# Shaping a minibinder against a surface-adhesin protein E-like domain

An arginine on one of the target's loops is the most distinctive residue of this site. Its side chain offers both a positive tip for salt bridges and a long stem for nonpolar packing. The target is a surface-adhesin protein E-like domain-containing protein from a Betaproteobacteria bacterium, and the binder is a 65-residue miniprotein.

Target sequence: MKHLMTTILCAFTAHAWAAWDVLTISADKQVVIYAETATLRREGDFVFTWVIYNRSTAAPDGSLSSKALNQYDCNQYQARSWEQSFFDAPMATGNRLPGRGRNVCEASDSLETGTQARCESPWLPVKRGTTGEDLLRALCVF

Starting binder: MKVPKEVIEEVVDRLAEAAGLDPADVFVFTDTNGDFVYYLPKAGLFLVYDPETGEADLVESEELQ

Predicted starting complex, target first:
Amino acid sequence: MKHLMTTILCAFTAHAWAAWDVLTISADKQVVIYAETATLRREGDFVFTWVIYNRSTAAPDGSLSSKALNQYDCNQYQARSWEQSFFDAPMATGNRLPGRGRNVCEASDSLETGTQARCESPWLPVKRGTTGEDLLRALCVF
Amino acid sequence: MKVPKEVIEEVVDRLAEAAGLDPADVFVFTDTNGDFVYYLPKAGLFLVYDPETGEADLVESEELQ
């Protein structure tokens, strides 16, 4: 029984170590928006993906980046976040900052998602001529 | 953003209290455009603050940019 088989299957068909693709940049160039498209999931009219918002200037809470699990509705042109984390350094690095809003975070099965809690936002409309439209259109081709 | 964190947090607390809401129930997230948004889930409203005028309002989602 010779083994000599599965070494080939570790071929690099994905860009997993690159992790983050730039999808769009805000009009004022203060926010660069990345997505983890390698793990993007499409379900009907919905796209689920991890997104990083990377800022050149700190947000009011002192964060320089945030990471969110977003859901995009490609039919109704709306989006929401299932959870977000805020960080004091670029690209979701450095210290995780405390959030605001103790009552909106619902615990998820933390072992399934790798998160301790989920903070679902409301559905927000994606308006024409916005950075959000550019992002939605880029994601909805998947 | 030019507005200091202390000013934003004070406005958020004051508006929540004026609306009869617990300030601890205001949460923040990044919207689709990458903008920082304050949300009151129990009211279903958003806090909009204009640092130029110092005015603040509670609005519905379709009134956001």

All structures and outcomes here come from computation, not measurement.

The arginine is R100, and it starts out paired with E9 and D13 on the binder's first helix. The binder's second strand lies across the target's F86, Q84 and Y53. Each candidate carries replacements in the binder and is compared with the running best, initially the starting design.

## The loop near R55 and the central strands

With P51D and E52A, predicted binding goes up. Neither original residue has a steady target contact, whereas D51 forms a salt bridge with the target's R55 and A52 packs against its D28. Elsewhere, the binder's D25 pairs with the target's R102, while backbone hydrogen bonds to the target's K127 disappear. Better charge matching is a plausible explanation, though neither replacement can take sole credit. This candidate becomes the running best.

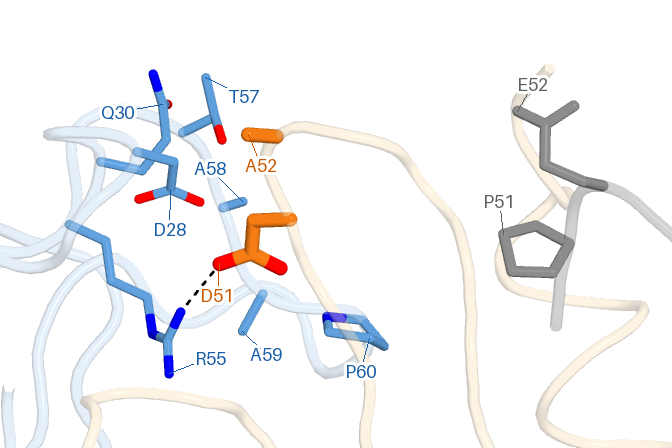
P51D and E52A near the target's D28 and R55, with old side chains gray, new ones orange and target residues blue. Only one of the repeated predictions is pictured each time, with dashes for its possible hydrogen bonds; the discussion ignores those that don't recur across predictions.

F36D is expected to weaken the complex greatly. The phenylalanine rests against the target's A59, P60, D61 and F86, but with aspartate the binder cannot be placed reliably. A short, charged side chain probably suits this largely nonpolar patch poorly, especially beside the target's own aspartate. F36 stays.

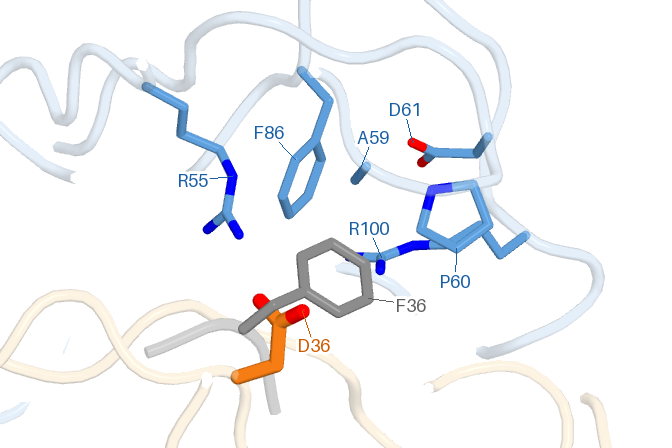
F36D beside the target's A59, P60, D61 and F86.

According to the model, F29I likely diminishes binding. The ring lies against the target's S121 and L124, while isoleucine touches Q84 instead, and the binder's neighboring V26 and F27 lose contacts too. A shorter side chain that branches near the backbone may lack the necessary reach. F29 is kept.

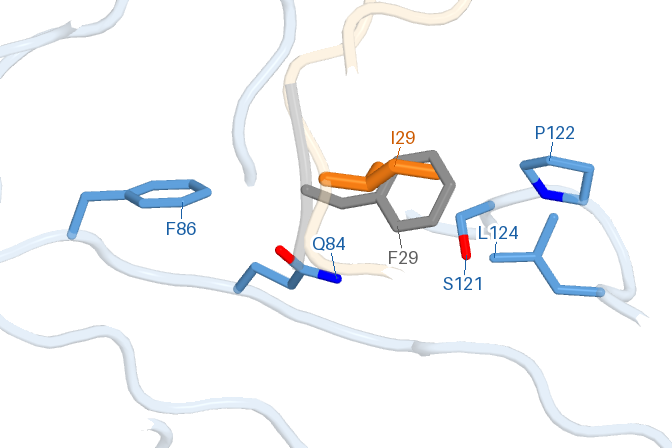
F29I among the target's Q84, S121 and L124.

Following E9K and Y49G, the modelled complex is far less stable, and no dependable pose emerges. Lysine puts a positive charge where E9 pairs with the target's R100, and glycine removes a ring that packs on the target's P60. Either could be damaging, and neither is carried forward.

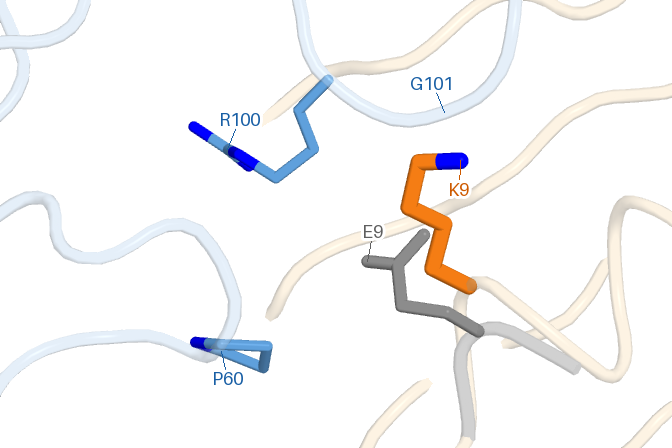
E9K near the target's R100.

The candidate with F29M and A52H has a predicted affinity similar to that of the running best. Methionine only grazes the target's Q84, F86, S121 and L124, while histidine keeps the contact with D28. The binder's T32 gains packing on the target's L124 and V126, which may offset the looser fit at position 29. The running best is unchanged.

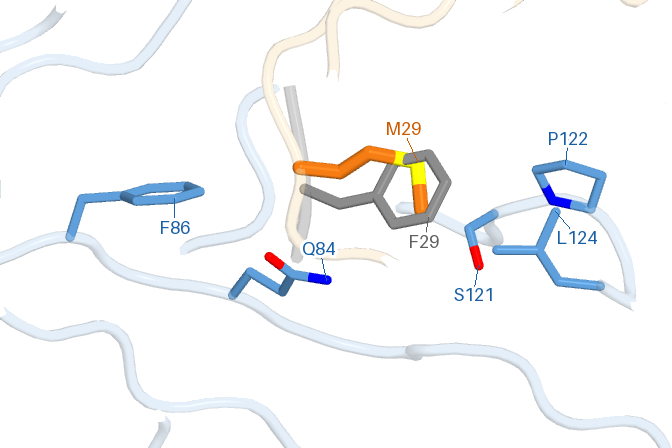
F29M near the target's F86, S121 and L124.

## The binder's loops and their neighbors

With V12A and T32R, predicted binding drops sharply, leaving the pose uncertain. V12 only brushes the target's R100. T32 lightly touches a mostly nonpolar cluster that includes the target's I33, Y53, V126 and L135, where a long, charged arginine may not fit. That is an inference, since the replacements come together, and both are discarded.

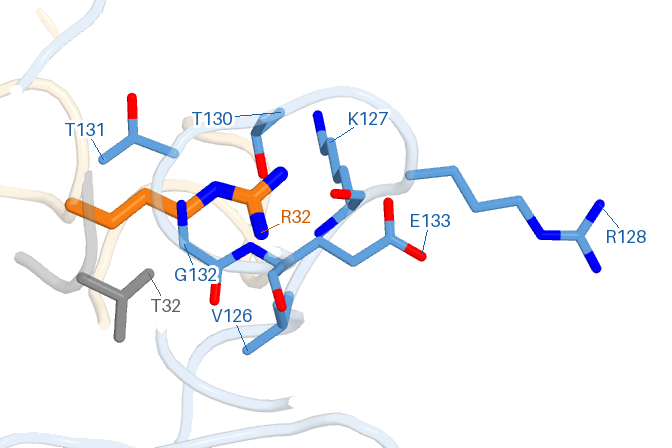
T32R, laid onto the earlier pose, near the target's V126, T131 and G132.

D25Q with Y38N is expected to weaken the complex severely. Glutamine lacks the charge that pairs D25 with the target's R102, and asparagine lacks the ring that Y38 lays against R100. The model finds no convincing arrangement, perhaps because the hold on this arginine-bearing loop loosens. The running best stands.

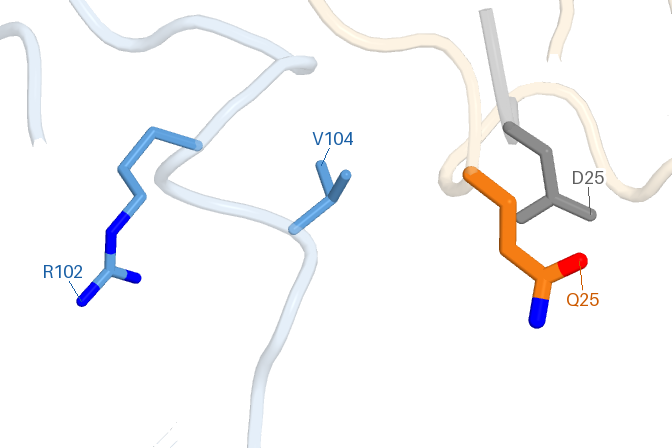
D25Q near the target's R102 and V104.

The model suggests that V26K with Y39R diminishes binding greatly. V26 packs on the target's R100 and shares a backbone hydrogen bond with G101, while Y39 packs on the target's P122. The candidate has no trustworthy pose. Added positive charge near the target's arginines and lost packing are both reasonable suspects, and neither replacement is kept.

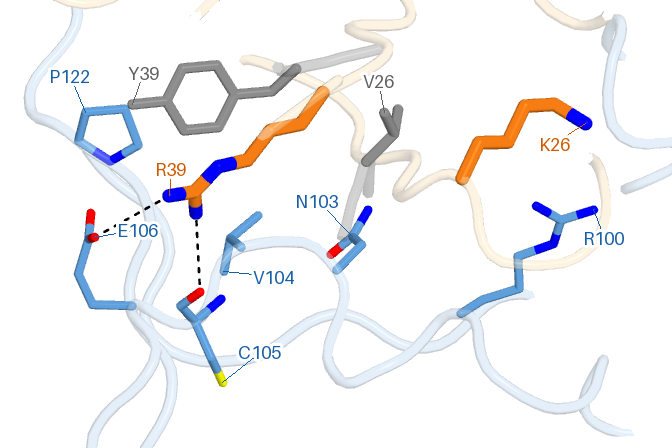
V26K and Y39R with the target's R100, N103 and P122.

## The surfaces around P60 and P122

Following F36W and F46Y, the computed complex is less stable. Both larger side chains keep their partners: the target's A59, P60, D61 and F86 for position 36, and P122 and L124 for position 46. However, the binder's D25 and V26 lose their hold on the R100 loop. Extra bulk may nudge the binder out of place, and the pair is set aside.

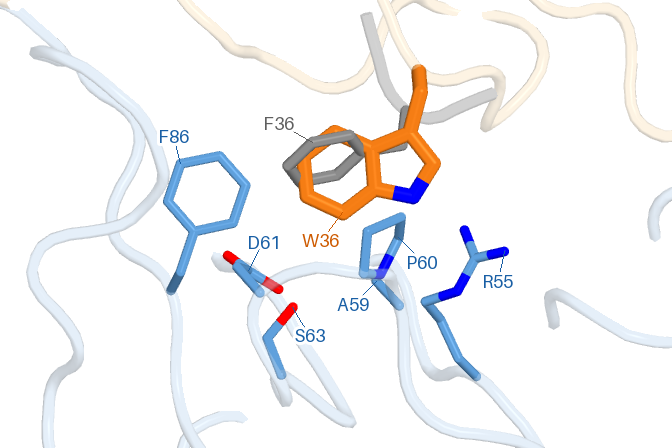
F36W against the target's P60, D61 and F86.

For K5Y, predicted affinity is lower than for the running best. Tyrosine keeps lysine's contact with the target's P60 and adds packing and a hydrogen bond with R100. But the pose shifts: the binder's E9 and D13 both leave R100, and E9 takes over from D25 at R102. The new contacts apparently do not repay the lost salt bridges, so K5 stays.

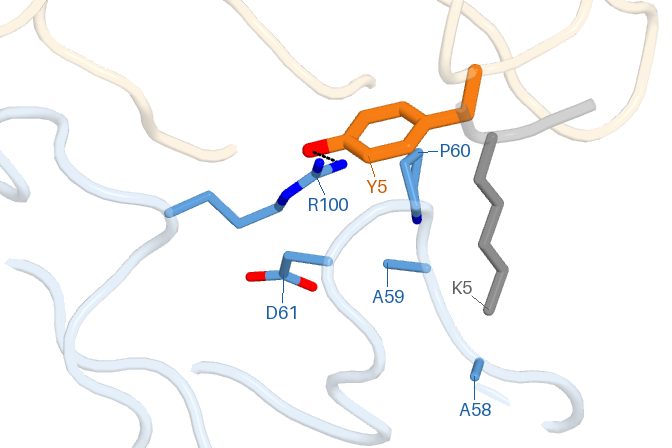
K5Y near the target's P60 and R100.

With I8V and V28M, predicted binding rises substantially. I8 has no steady contact in the running best, whereas V8 packs on the target's P60. M28 retains valine's contacts with the target's F86 and R100 and also reaches D61 and G99. The binder's K5 gains a hydrogen bond to the backbone of the target's A58. Flexible methionine may fill the space better while the smaller valine lets the helix settle, though their shares cannot be separated. This candidate is the new running best.

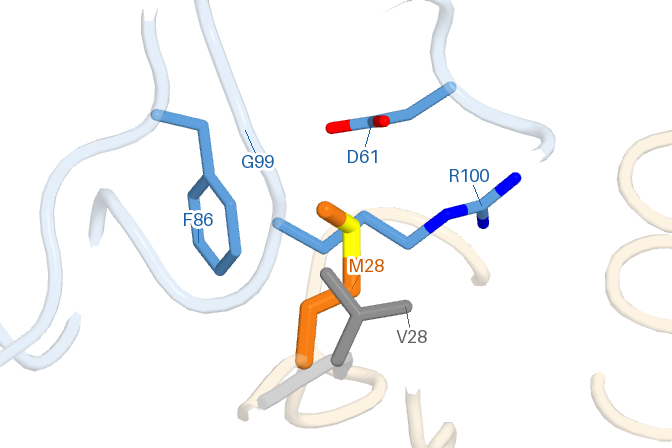
V28M among the target's D61, F86, G99 and R100.

F36L is expected to leave the complex about as stable as before. Phenylalanine here touches the target's R55, A59, P60, D61 and F86, while leucine keeps only F86. Set beside the aspartate result, this suggests that nonpolar character matters more than the ring itself. With no clear gain, F36 remains.

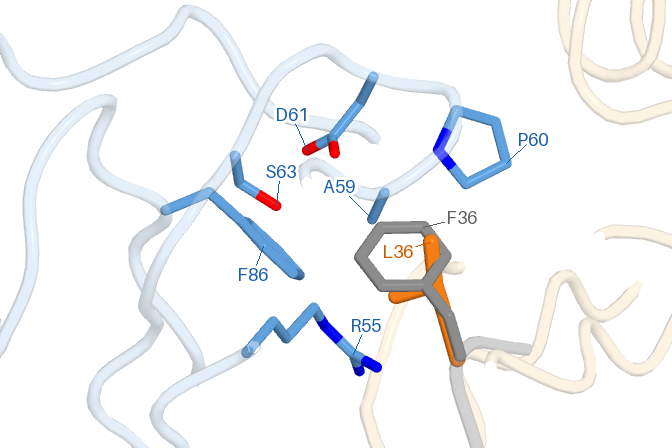
F36L beside the target's P60 and F86.

By the model's account, F46A likely enhances binding. The ring packs on the target's P122 and L124, and alanine makes no steady contact. Meanwhile, the binder's T32 gains packing on the target's L124 and V126, and its Q65 reaches K127, although some backbone hydrogen bonds to the R100 loop are lost. Removing bulk may let other parts of the binder sit more comfortably, so a contact is not necessarily a benefit. This candidate becomes the running best.

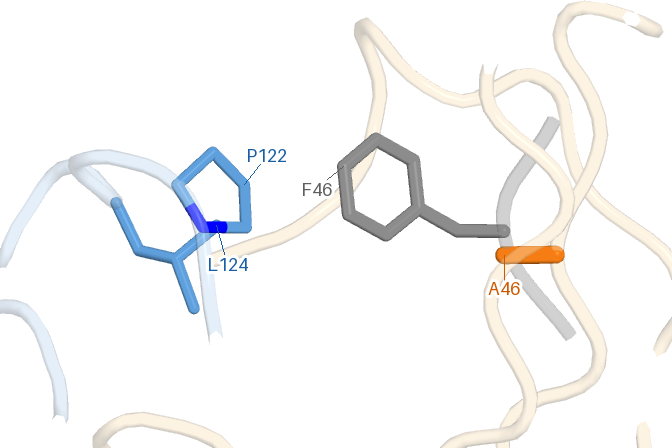
F46A opposite the target's P122 and L124.

Following Y49N, the modelled complex is about equally stable. Asparagine still touches the target's P60, as tyrosine does, although the binder's Y38 loses its own contact there. A large ring seems dispensable at position 49, but the replacement offers no advantage and is not adopted.

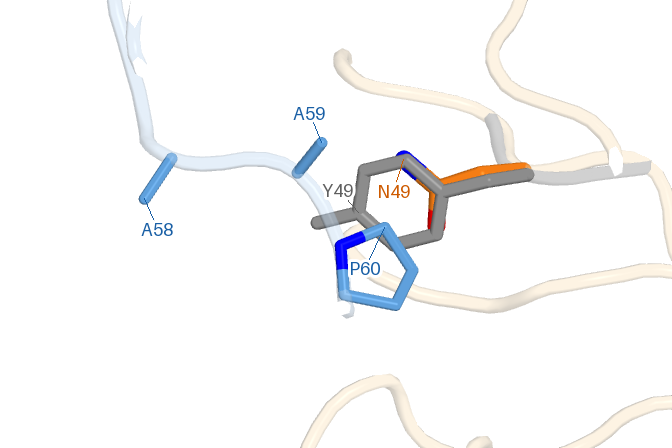
Y49N near the target's A58, A59 and P60.

## The second strand and its surroundings

The candidate with F27M and F29Q has a far lower predicted affinity than the running best. F27 packs on the target's G101 and R102, whereas methionine turns to E120 and S121. F29 covers the target's E120, S121, P122 and L124, whereas glutamine offers only a hydrogen bond to S121. The binder's T32 also loses its packing. A polar contact seems a poor exchange for broad ring contacts, and both phenylalanines stay.

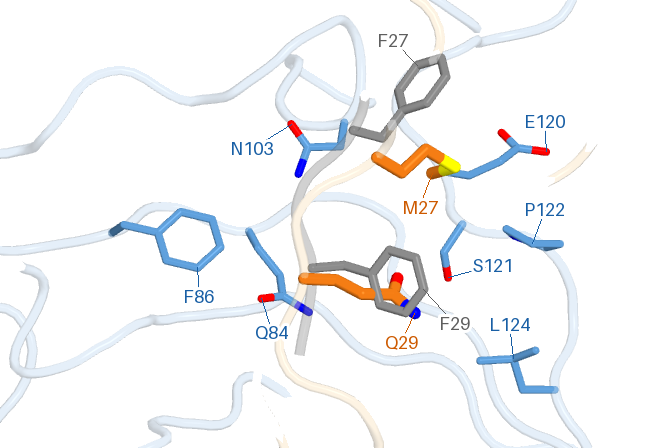
F27M and F29Q near the target's E120, S121, P122 and L124.

With E9K and F27V, predicted binding falls steeply. Neither new residue has a steady contact, so the salt bridge from position 9 to the target's R100 goes, along with the packing of position 27 on G101 and R102. The binder's T30 also loses its hydrogen bond to the target's S66. Both candidates containing E9K fare badly, which fits charge repulsion, but neither isolates it. The running best holds.

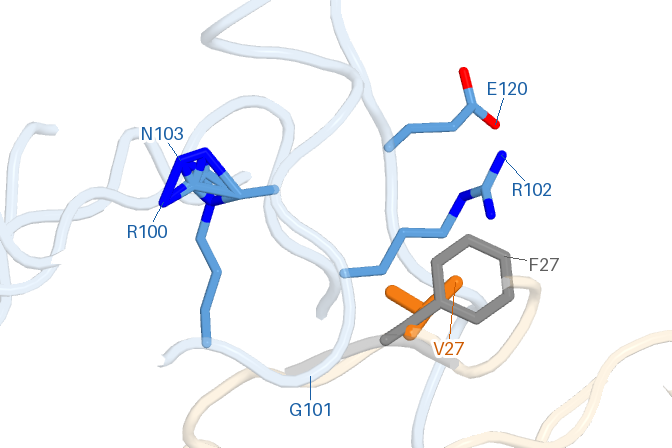
F27V near the target's R100, G101 and R102.

V26L with D51Q is expected to weaken the complex markedly. Leucine still packs on the target's R100, but the backbone hydrogen bond moves from G101 to R102. Glutamine trades the salt bridge with the target's R55 for hydrogen bonds to R55 and T57, and the binder's T32 loses its packing. The lost charge pair or the altered backbone pairing may outweigh the added contacts. Neither replacement is kept.

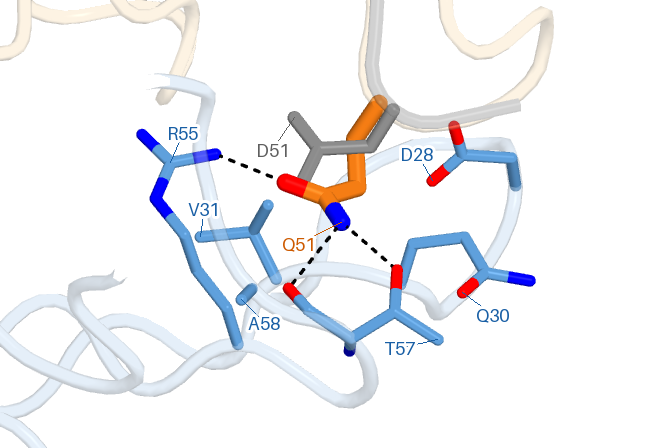
D51Q among the target's Q30, R55 and T57.

## What this target wants from a binder

The best design overall carries I8V, V28M, F46A, P51D and E52A. Its modelled interface is confident, and it is predicted to bind far better than the starting design.

Final binder: MKVPKEVVEEVVDRLAEAAGLDPADVFMFTDTNGDFVYYLPKAGLALVYDDATGEADLVESEELQ

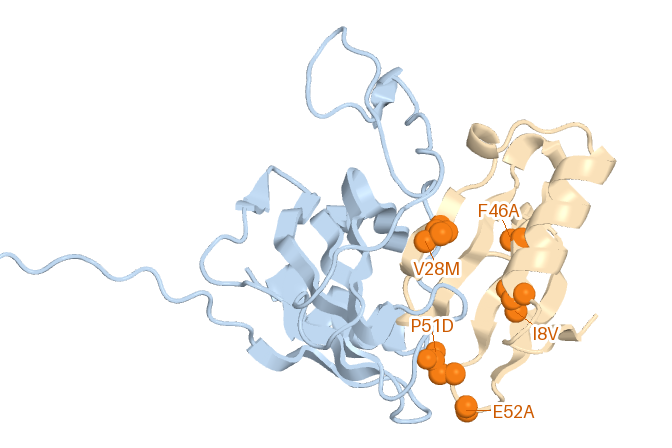
The final complex, with the target pale blue, the binder pale orange and side chains that differ from the start as orange spheres.

The predictions favor acidic side chains facing the target's arginines: the binder's E9 and D13 at R100, and D51 at R55. Between these, they favor a nonpolar center, with methionine at binder position 28 and phenylalanine or leucine at 36 against the target's F86. Phenylalanine suits position 27, by the R100 loop, and position 29, over the target's P122 and L124, although methionine at 29 is tolerated alongside A52H.

Small side chains appear to suit the margins, most clearly alanine at 46, with valine at 8 and alanine at 52 supported only as parts of pairs. The binder's T30 and N33 supply hydrogen bonds, to the target's S66 and Q84 and to its T130 and G132 respectively, but neither position is varied here.

The predictions argue against aspartate at 36, isoleucine at 29 and tyrosine at 5. Less directly, they discourage positive charge near R100, a bulky charged residue at 32, and stripping rings from the second strand. Above all, they favor side chains that preserve the charge pairs and the overall fit, even over ones that add contacts of their own.